A histidine stands near one end of this binding site, on an extended stretch of chain that runs through small residues into a row of hydrophobic ones. It belongs to our target, the membrane-bound inhibitor of C-type lysozyme from Paracoccus homiensis. Every structure and binding effect here is predicted by computer, and none is measured.

Target: MRLNRKPFPMLRIALSLCISAMPVHAGIGLSIPLDPTAQVTSATYGCDGGDPFTVQFINDQDNNLALLPVDGSSRIFVNVIAASGARYVSGAYEWWIKGDQATLTTLTSGNQRHCSRLPTTD

Starting binder, 64 residues: QNDEKFVIFFEGKAYLVPASQLDPEQLELFREGFSNYIVAIELDEEGNIKKVELIPKKDAKELQ

Predicted complex (target, then binder):
């Protein structure tokens, strides 16, 4: 009977760590205040020369942002005035949407990826 | 004021957080910025924020 209580005092620590599965989601964050109409939506695009990726759109009455990966990093794009469609910029990158089509342009080189919005499977 | 919303950018994703989910201390930090804090989030089954915790960086050095 006494031999059963001695095995691992560290087992309690391990059980606590199992319950704390949420710490894997801890990190640096940024918050932006938005008005009550704020919405976050997403769409997936298939592009020439790469894997599909998801774009998130953040909109309220005065703010229109897009979040998408470029070269393995998520970038925040800001909507700017365009003659047609919706134009978003982040540094040297432009994300331009018209209907179901989009173009990702590297403005310094002029390189472009042509993308189409993929239907949701449901 | 209580109708206010925030978007948080966390680990390459955007999450919408209504001000009604925040207690008064969290609300001030969301408005001002929480550079001395790390963010811990819990998501519901739909992928929306269920709970947000702000952990002071001095208390978070054990989590890395």

The binder's first strand pairs backbone to backbone with target L30, I32 and L34, its second reaches target Q56 and I58, and its third pairs with target G27, near that histidine, H25. Each step edits the best binder so far, called the parent sequence.

## Step 1: I41Y

Problem: The I41Y variant and the parent sequence are predicted to bind about equally. True or false?

Solution: False; the variant is predicted to bind worse. Binder I41, on the third strand, only grazes target H25. With tyrosine, no reliable binding arrangement emerges. The larger ring may fit poorly, but there are no contacts to confirm this.

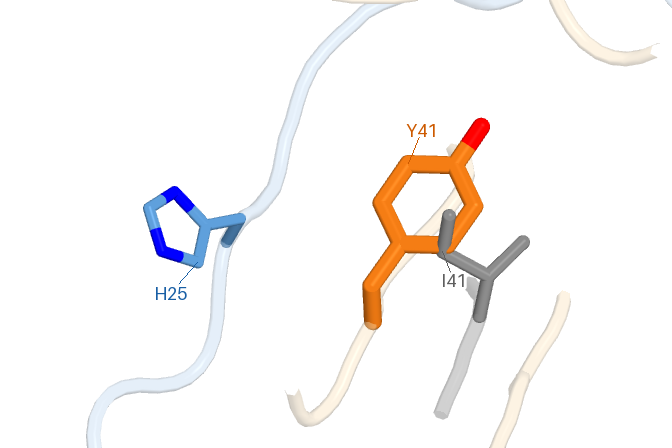
I41Y beside target H25, with the old side chain gray, the new one orange and target residues blue. Throughout, dashed lines are the polar contacts of just the one model drawn; the text follows the consensus of the predictions, so the two can differ.

## Step 2: E11W, L16N, F30Y

Problem: Are E11W, L16N and F30Y likely to hurt the interaction?

Solution: Yes, predicted binding is far worse, and the complex cannot be placed confidently. In the parent sequence, binder E11 brushes target H25 and A26, L16 rests on target A38 and V40, and F30 contacts target S31. Polar asparagine may suit the hydrophobic A38 and V40 poorly, though any of these edits could be responsible.

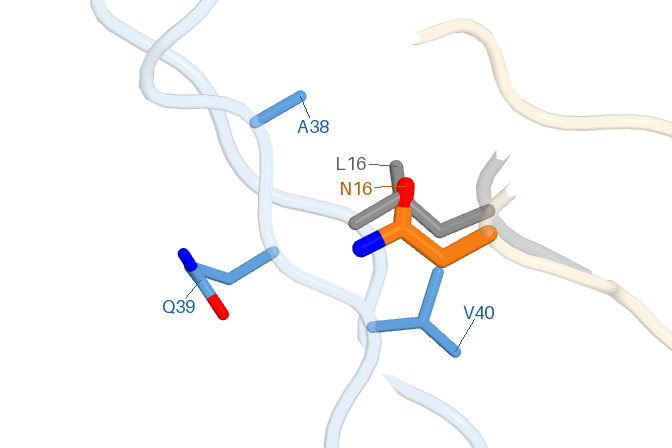
L16N near target A38, Q39 and V40.

## Step 3: F10L, K13Q

Problem: What happens to predicted affinity with F10L and K13Q?

Solution: It rises. On the binder's first strand, L10 covers target H25, A26 and G27 as phenylalanine did, while Q13, like the lysine, hardly reaches target Q56 and L67. The gains lie elsewhere: binder A40 now meets target A26, and binder L43 meets H25. Perhaps the smaller leucine lets the third strand settle closer, but neither edit is tested alone. Both carry forward.

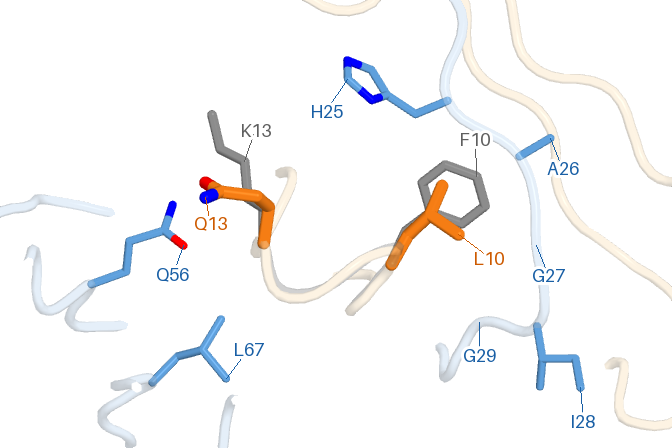
F10L and K13Q with target H25 through G29, Q56 and L67.

## Step 4: L10M, F34I, I41A

Problem: Does the L10M, F34I, I41A variant bind less well than the parent sequence?

Solution: Yes, less well, by prediction. Binder M10 only skims the stretch that leucine covered. A41 keeps the backbone hydrogen bond to target H25 but loses isoleucine's packing there, and binder A40 leaves target A26. Loop residue I34 adds target L30 to its contacts, so the looser fit around H25 seems the likelier cause.

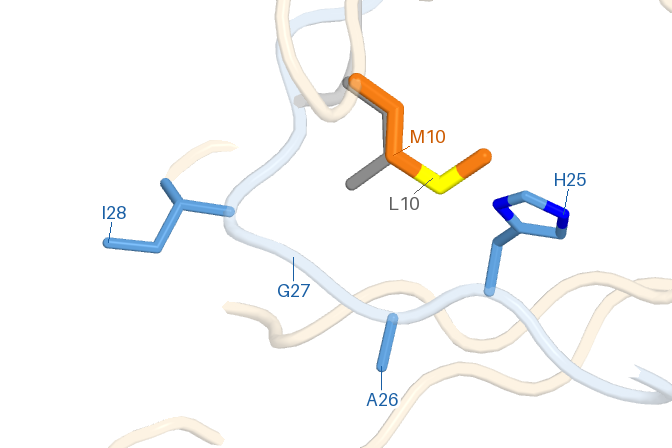
L10M beside target H25, A26, G27 and I28.

## Step 5: V7A, I38V

Problem: Describe the change in predicted affinity from V7A and I38V.

Solution: It falls. Binder V7 lies against target I32, L34 and I58; alanine keeps the backbone bond to I32 but packs only against L34. On the third strand, V38 still touches target G27 and adds A26. Both edits trim hydrophobic side chains, and their effects cannot be separated here.

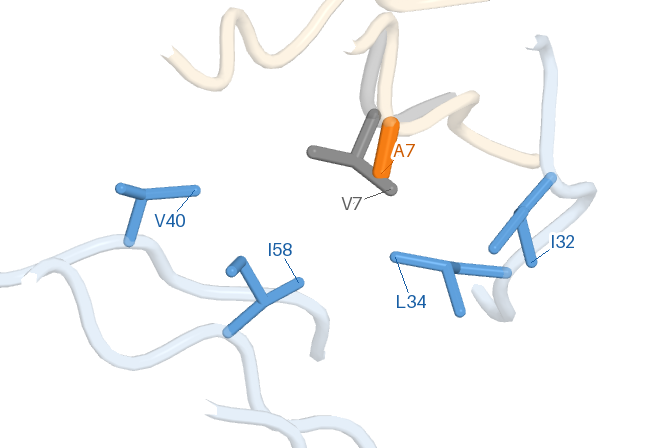
V7A among target I32, L34, V40 and I58.

## Step 6: F34L

Problem: The F34L variant and the parent sequence are predicted to bind about equally. True or false?

Solution: True. Binder F34 reaches from a loop to target G29 and S31, and leucine keeps only S31. The aromatic ring appears dispensable, but the parent sequence stands.

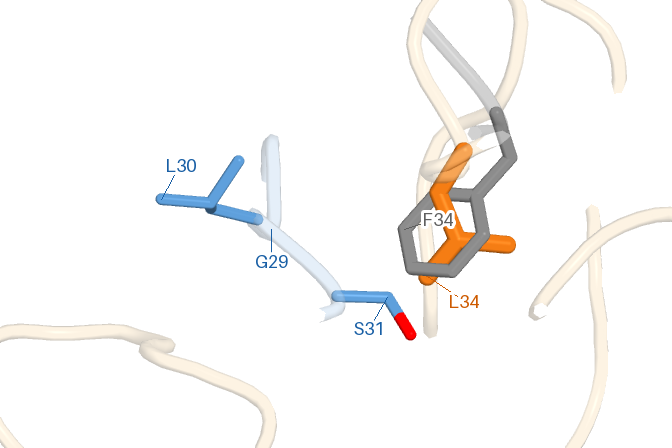
F34L near target G29, L30 and S31.

## Step 7: D3S, E11K, L43A

Problem: Should we expect D3S, E11K and L43A to weaken the interaction?

Solution: No, predicted binding stays about the same. Binder S3 touches target P36 as aspartate did. K11 trades glutamate's hydrogen bond to target H25 for packing on A26, and A43 loses both the H25 contact and a backbone bond to target P23. These contacts may matter little, or the changes may offset one another. None is kept.

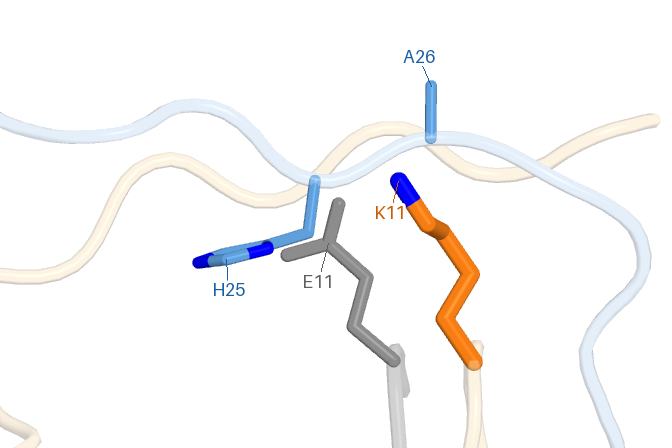
E11K beside target H25 and A26.

## Step 8: F6Y, L10K

Problem: What happens to predicted affinity when F6Y and L10K are introduced?

Solution: It falls sharply, and no dependable complex emerges. Binder F6 lies against target I32 and P33, and L10 against target H25 through G27. Adding a hydroxyl to one and a charge to the other may put polar groups where they cannot be satisfied, though we cannot divide the blame.

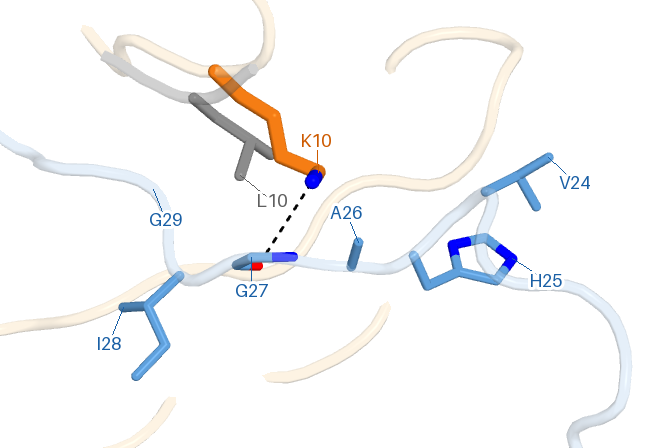
L10K along target V24 through G29.

## Step 9: E4L, E11H, K57L

Problem: Does the E4L, E11H, K57L variant bind less well than the parent sequence?

Solution: Yes, it is predicted to. Binder L4 makes only glancing contact, H11 bonds to the backbone of target A26 in place of H25, and L57 loses lysine's faint touch on target I28. Hydrogen bonds from binder G12 to target S74 and from binder F30 to target S31 also vanish. Since step 7 tolerates replacing E11, these wider losses may matter more.

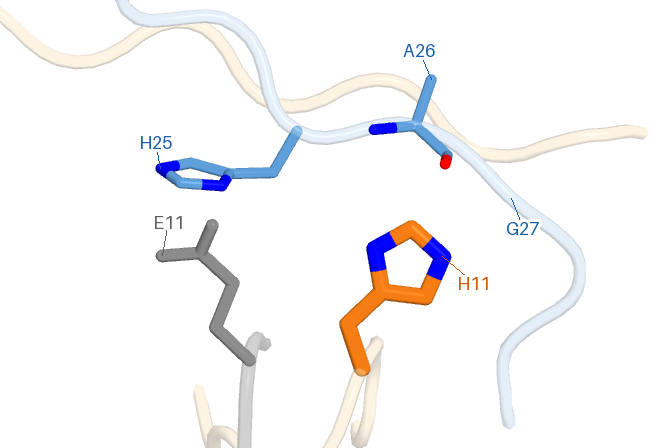
E11H beside target H25, A26 and G27.

## Step 10: E42Q

Problem: Describe how E42Q changes predicted affinity.

Solution: It holds steady. Binder E42, on the third strand, touches target M22 and V24, while glutamine keeps only V24. The negative charge seems unnecessary at this edge of the site, and the parent sequence stays.

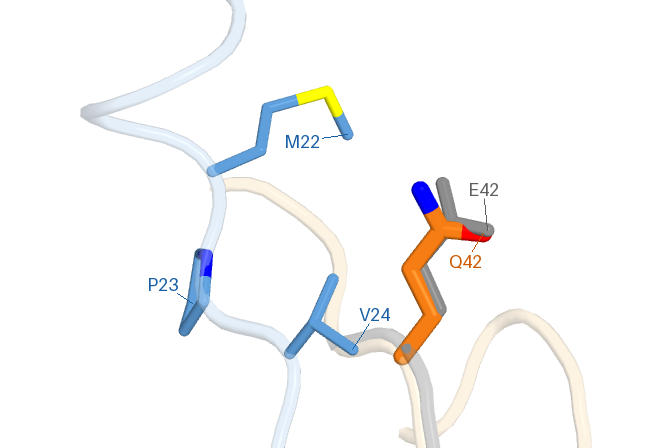
E42Q near target M22, P23 and V24.

## Step 11: I8L

Problem: The I8L variant and the parent sequence are predicted to bind about equally. True or false?

Solution: False; the variant is predicted to bind far better. On the binder's first strand, isoleucine touches target S31, whereas leucine lies against G29, and binder F30 now packs against S31. Leucine branches farther from the backbone, which may let it fill the space over a glycine and leave S31 to F30. This single edit carries forward.

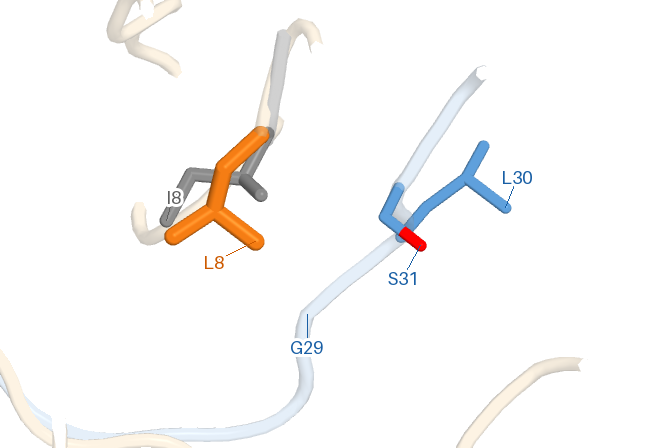
I8L beside target G29, L30 and S31.

## Step 12: A14L

Problem: Is A14L likely to harm the interaction?

Solution: Yes, predicted binding is far worse. Binder A14, on the second strand, bonds through its backbone to target Q56 and touches I58. Leucine keeps both and adds packing on Q56 and L67, yet binder K5, V7 and F9 lose packing against target A38, I32 and L30, respectively. The extra bulk probably props the first strand away from the target.

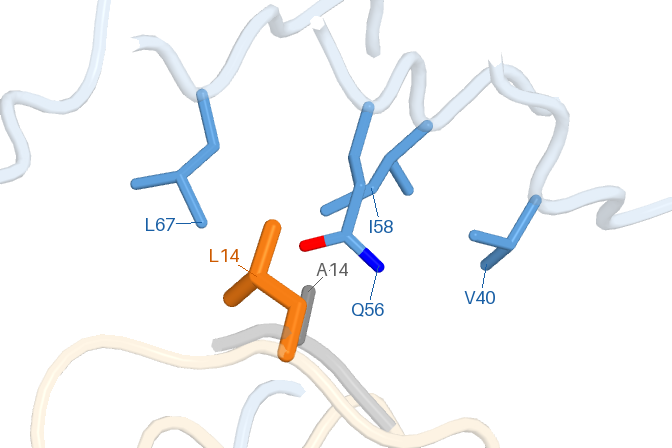
A14L among target V40, Q56, I58 and L67.

## Step 13: V7I, A14V, F34K

Problem: What happens to predicted affinity with V7I, A14V and F34K?

Solution: It drops steeply. Binder I7 keeps valine's contacts, and V14 adds target V40 and L67, but binder F9 loses target I58 and binder A40 loses target A26. K34 has no lasting hold where phenylalanine met target G29 and S31. Crowding at position 14 would echo step 12, though the other edits may contribute.

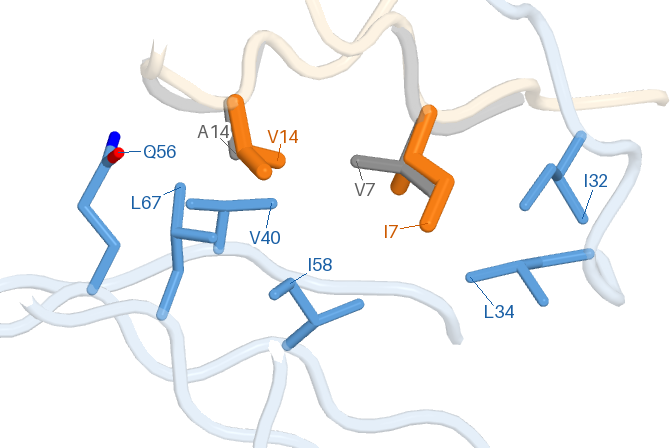
V7I and A14V with target I32, L34, V40, Q56, I58 and L67.

## Step 14: V7A, F34L

Problem: Does the V7A, F34L variant bind less well than the parent sequence?

Solution: No, about as well, by prediction. Binder A7 again gives up packing on target I32 and I58, and binder A40 leaves target A26, while binder L34 retains target G29 and S31. The contacts do not explain this tolerance. Step 5's decline may therefore owe something to I38V or to its different parent sequence. Neither edit is kept here.

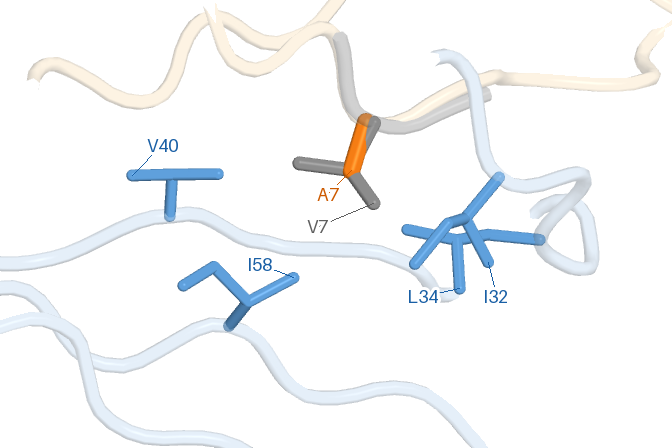
V7A with target I32, L34, V40 and I58.

## Step 15: A14I, V39Y, I41H

Problem: Describe the predicted effect of A14I, V39Y and I41H on affinity.

Solution: It falls a long way, with no trustworthy model of the complex. In the parent sequence, binder A14, V39 and I41 make backbone hydrogen bonds to target Q56, G27 and H25, respectively. Bulkier or differently shaped side chains might obstruct that close approach, but no single edit can be blamed.

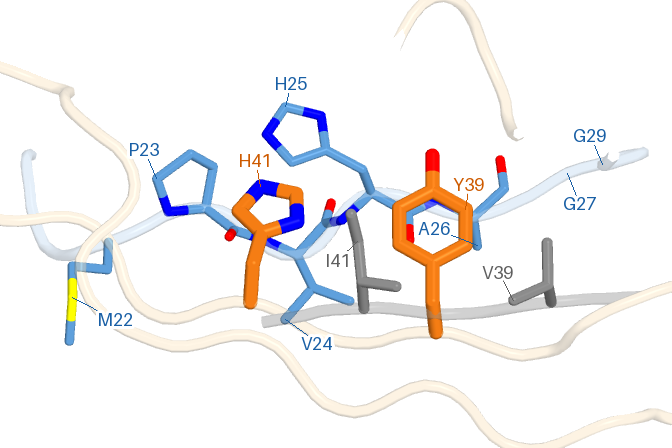
V39Y and I41H laid onto the earlier design's pose, beside target M22 through G27 and G29.

## Step 16: F9I, Q13R, F34L

Problem: The F9I, Q13R, F34L variant and the parent sequence are predicted to bind about equally. True or false?

Solution: False; the variant is predicted to bind better. Binder I9 keeps the backbone bond to target L30 and packs against L30, L67 and I76, giving up I32 and I58. R13 still only brushes target Q56 and L67, and binder L34 keeps just target S31. The contacts offer no clear explanation, although isoleucine's preference for strands may help. All three edits carry forward.

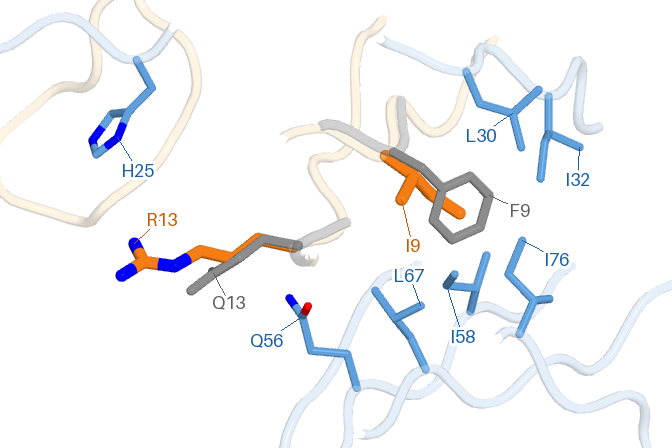
F9I and Q13R with target H25, L30, I32, Q56, I58, L67 and I76.

## Step 17: I9F, Y15A, L16I

Problem: Are I9F, Y15A and L16I likely to weaken the interaction?

Solution: Yes, predicted binding is worse. Binder F9 regains target I58, A15 loses tyrosine's light touch on target H25, and I16 adds target Q39 to A38 and V40. The added contacts do not explain the decline. It fits a preference for isoleucine at position 9, but the second-strand edits could also be responsible.

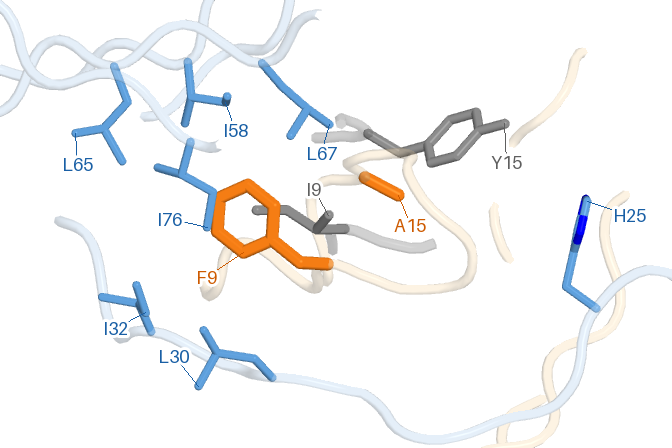
I9F and Y15A with target H25, L30, I32, I58, L65, L67 and I76.

## What the target wants

The best design comes from step 16. It differs from the start by I8L, F9I, F10L, K13R and F34L, and is predicted to bind far better, with a confidently modelled interface.

Final binder: QNDEKFVLILEGRAYLVPASQLDPEQLELFREGLSNYIVAIELDEEGNIKKVELIPKKDAKELQ

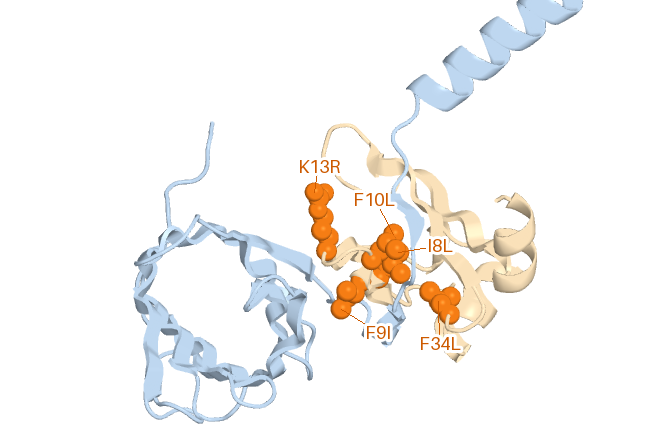
The final complex, with the target pale blue, the binder pale orange and side chains changed from the start as orange spheres.

The predictions favor a binder that pairs strands with the target: binder K5, V7 and I9 with target L34, I32 and L30, and binder V39 and I41 with target G27 and H25. Along the binder's first strand they favor aliphatic side chains, most clearly leucine at 8, over target G29. Isoleucine at 9, against target L30, L67 and I76, and leucine at 10, against H25 and G27, are supported only in combination with other edits.

Binder position 14 does best as alanine, since every larger residue tried there accompanies a large predicted loss. Tyrosine at 41 is also disfavored. Grouped edits suggest, less firmly, keeping I41 and the hydrophobic F6 and L16, and avoiding charge at 10. Position 34 accepts leucine or phenylalanine, and position 42 needs no charge. Above all, the predictions favor side chains that let the strands lie close to the target over bulk that merely adds contacts.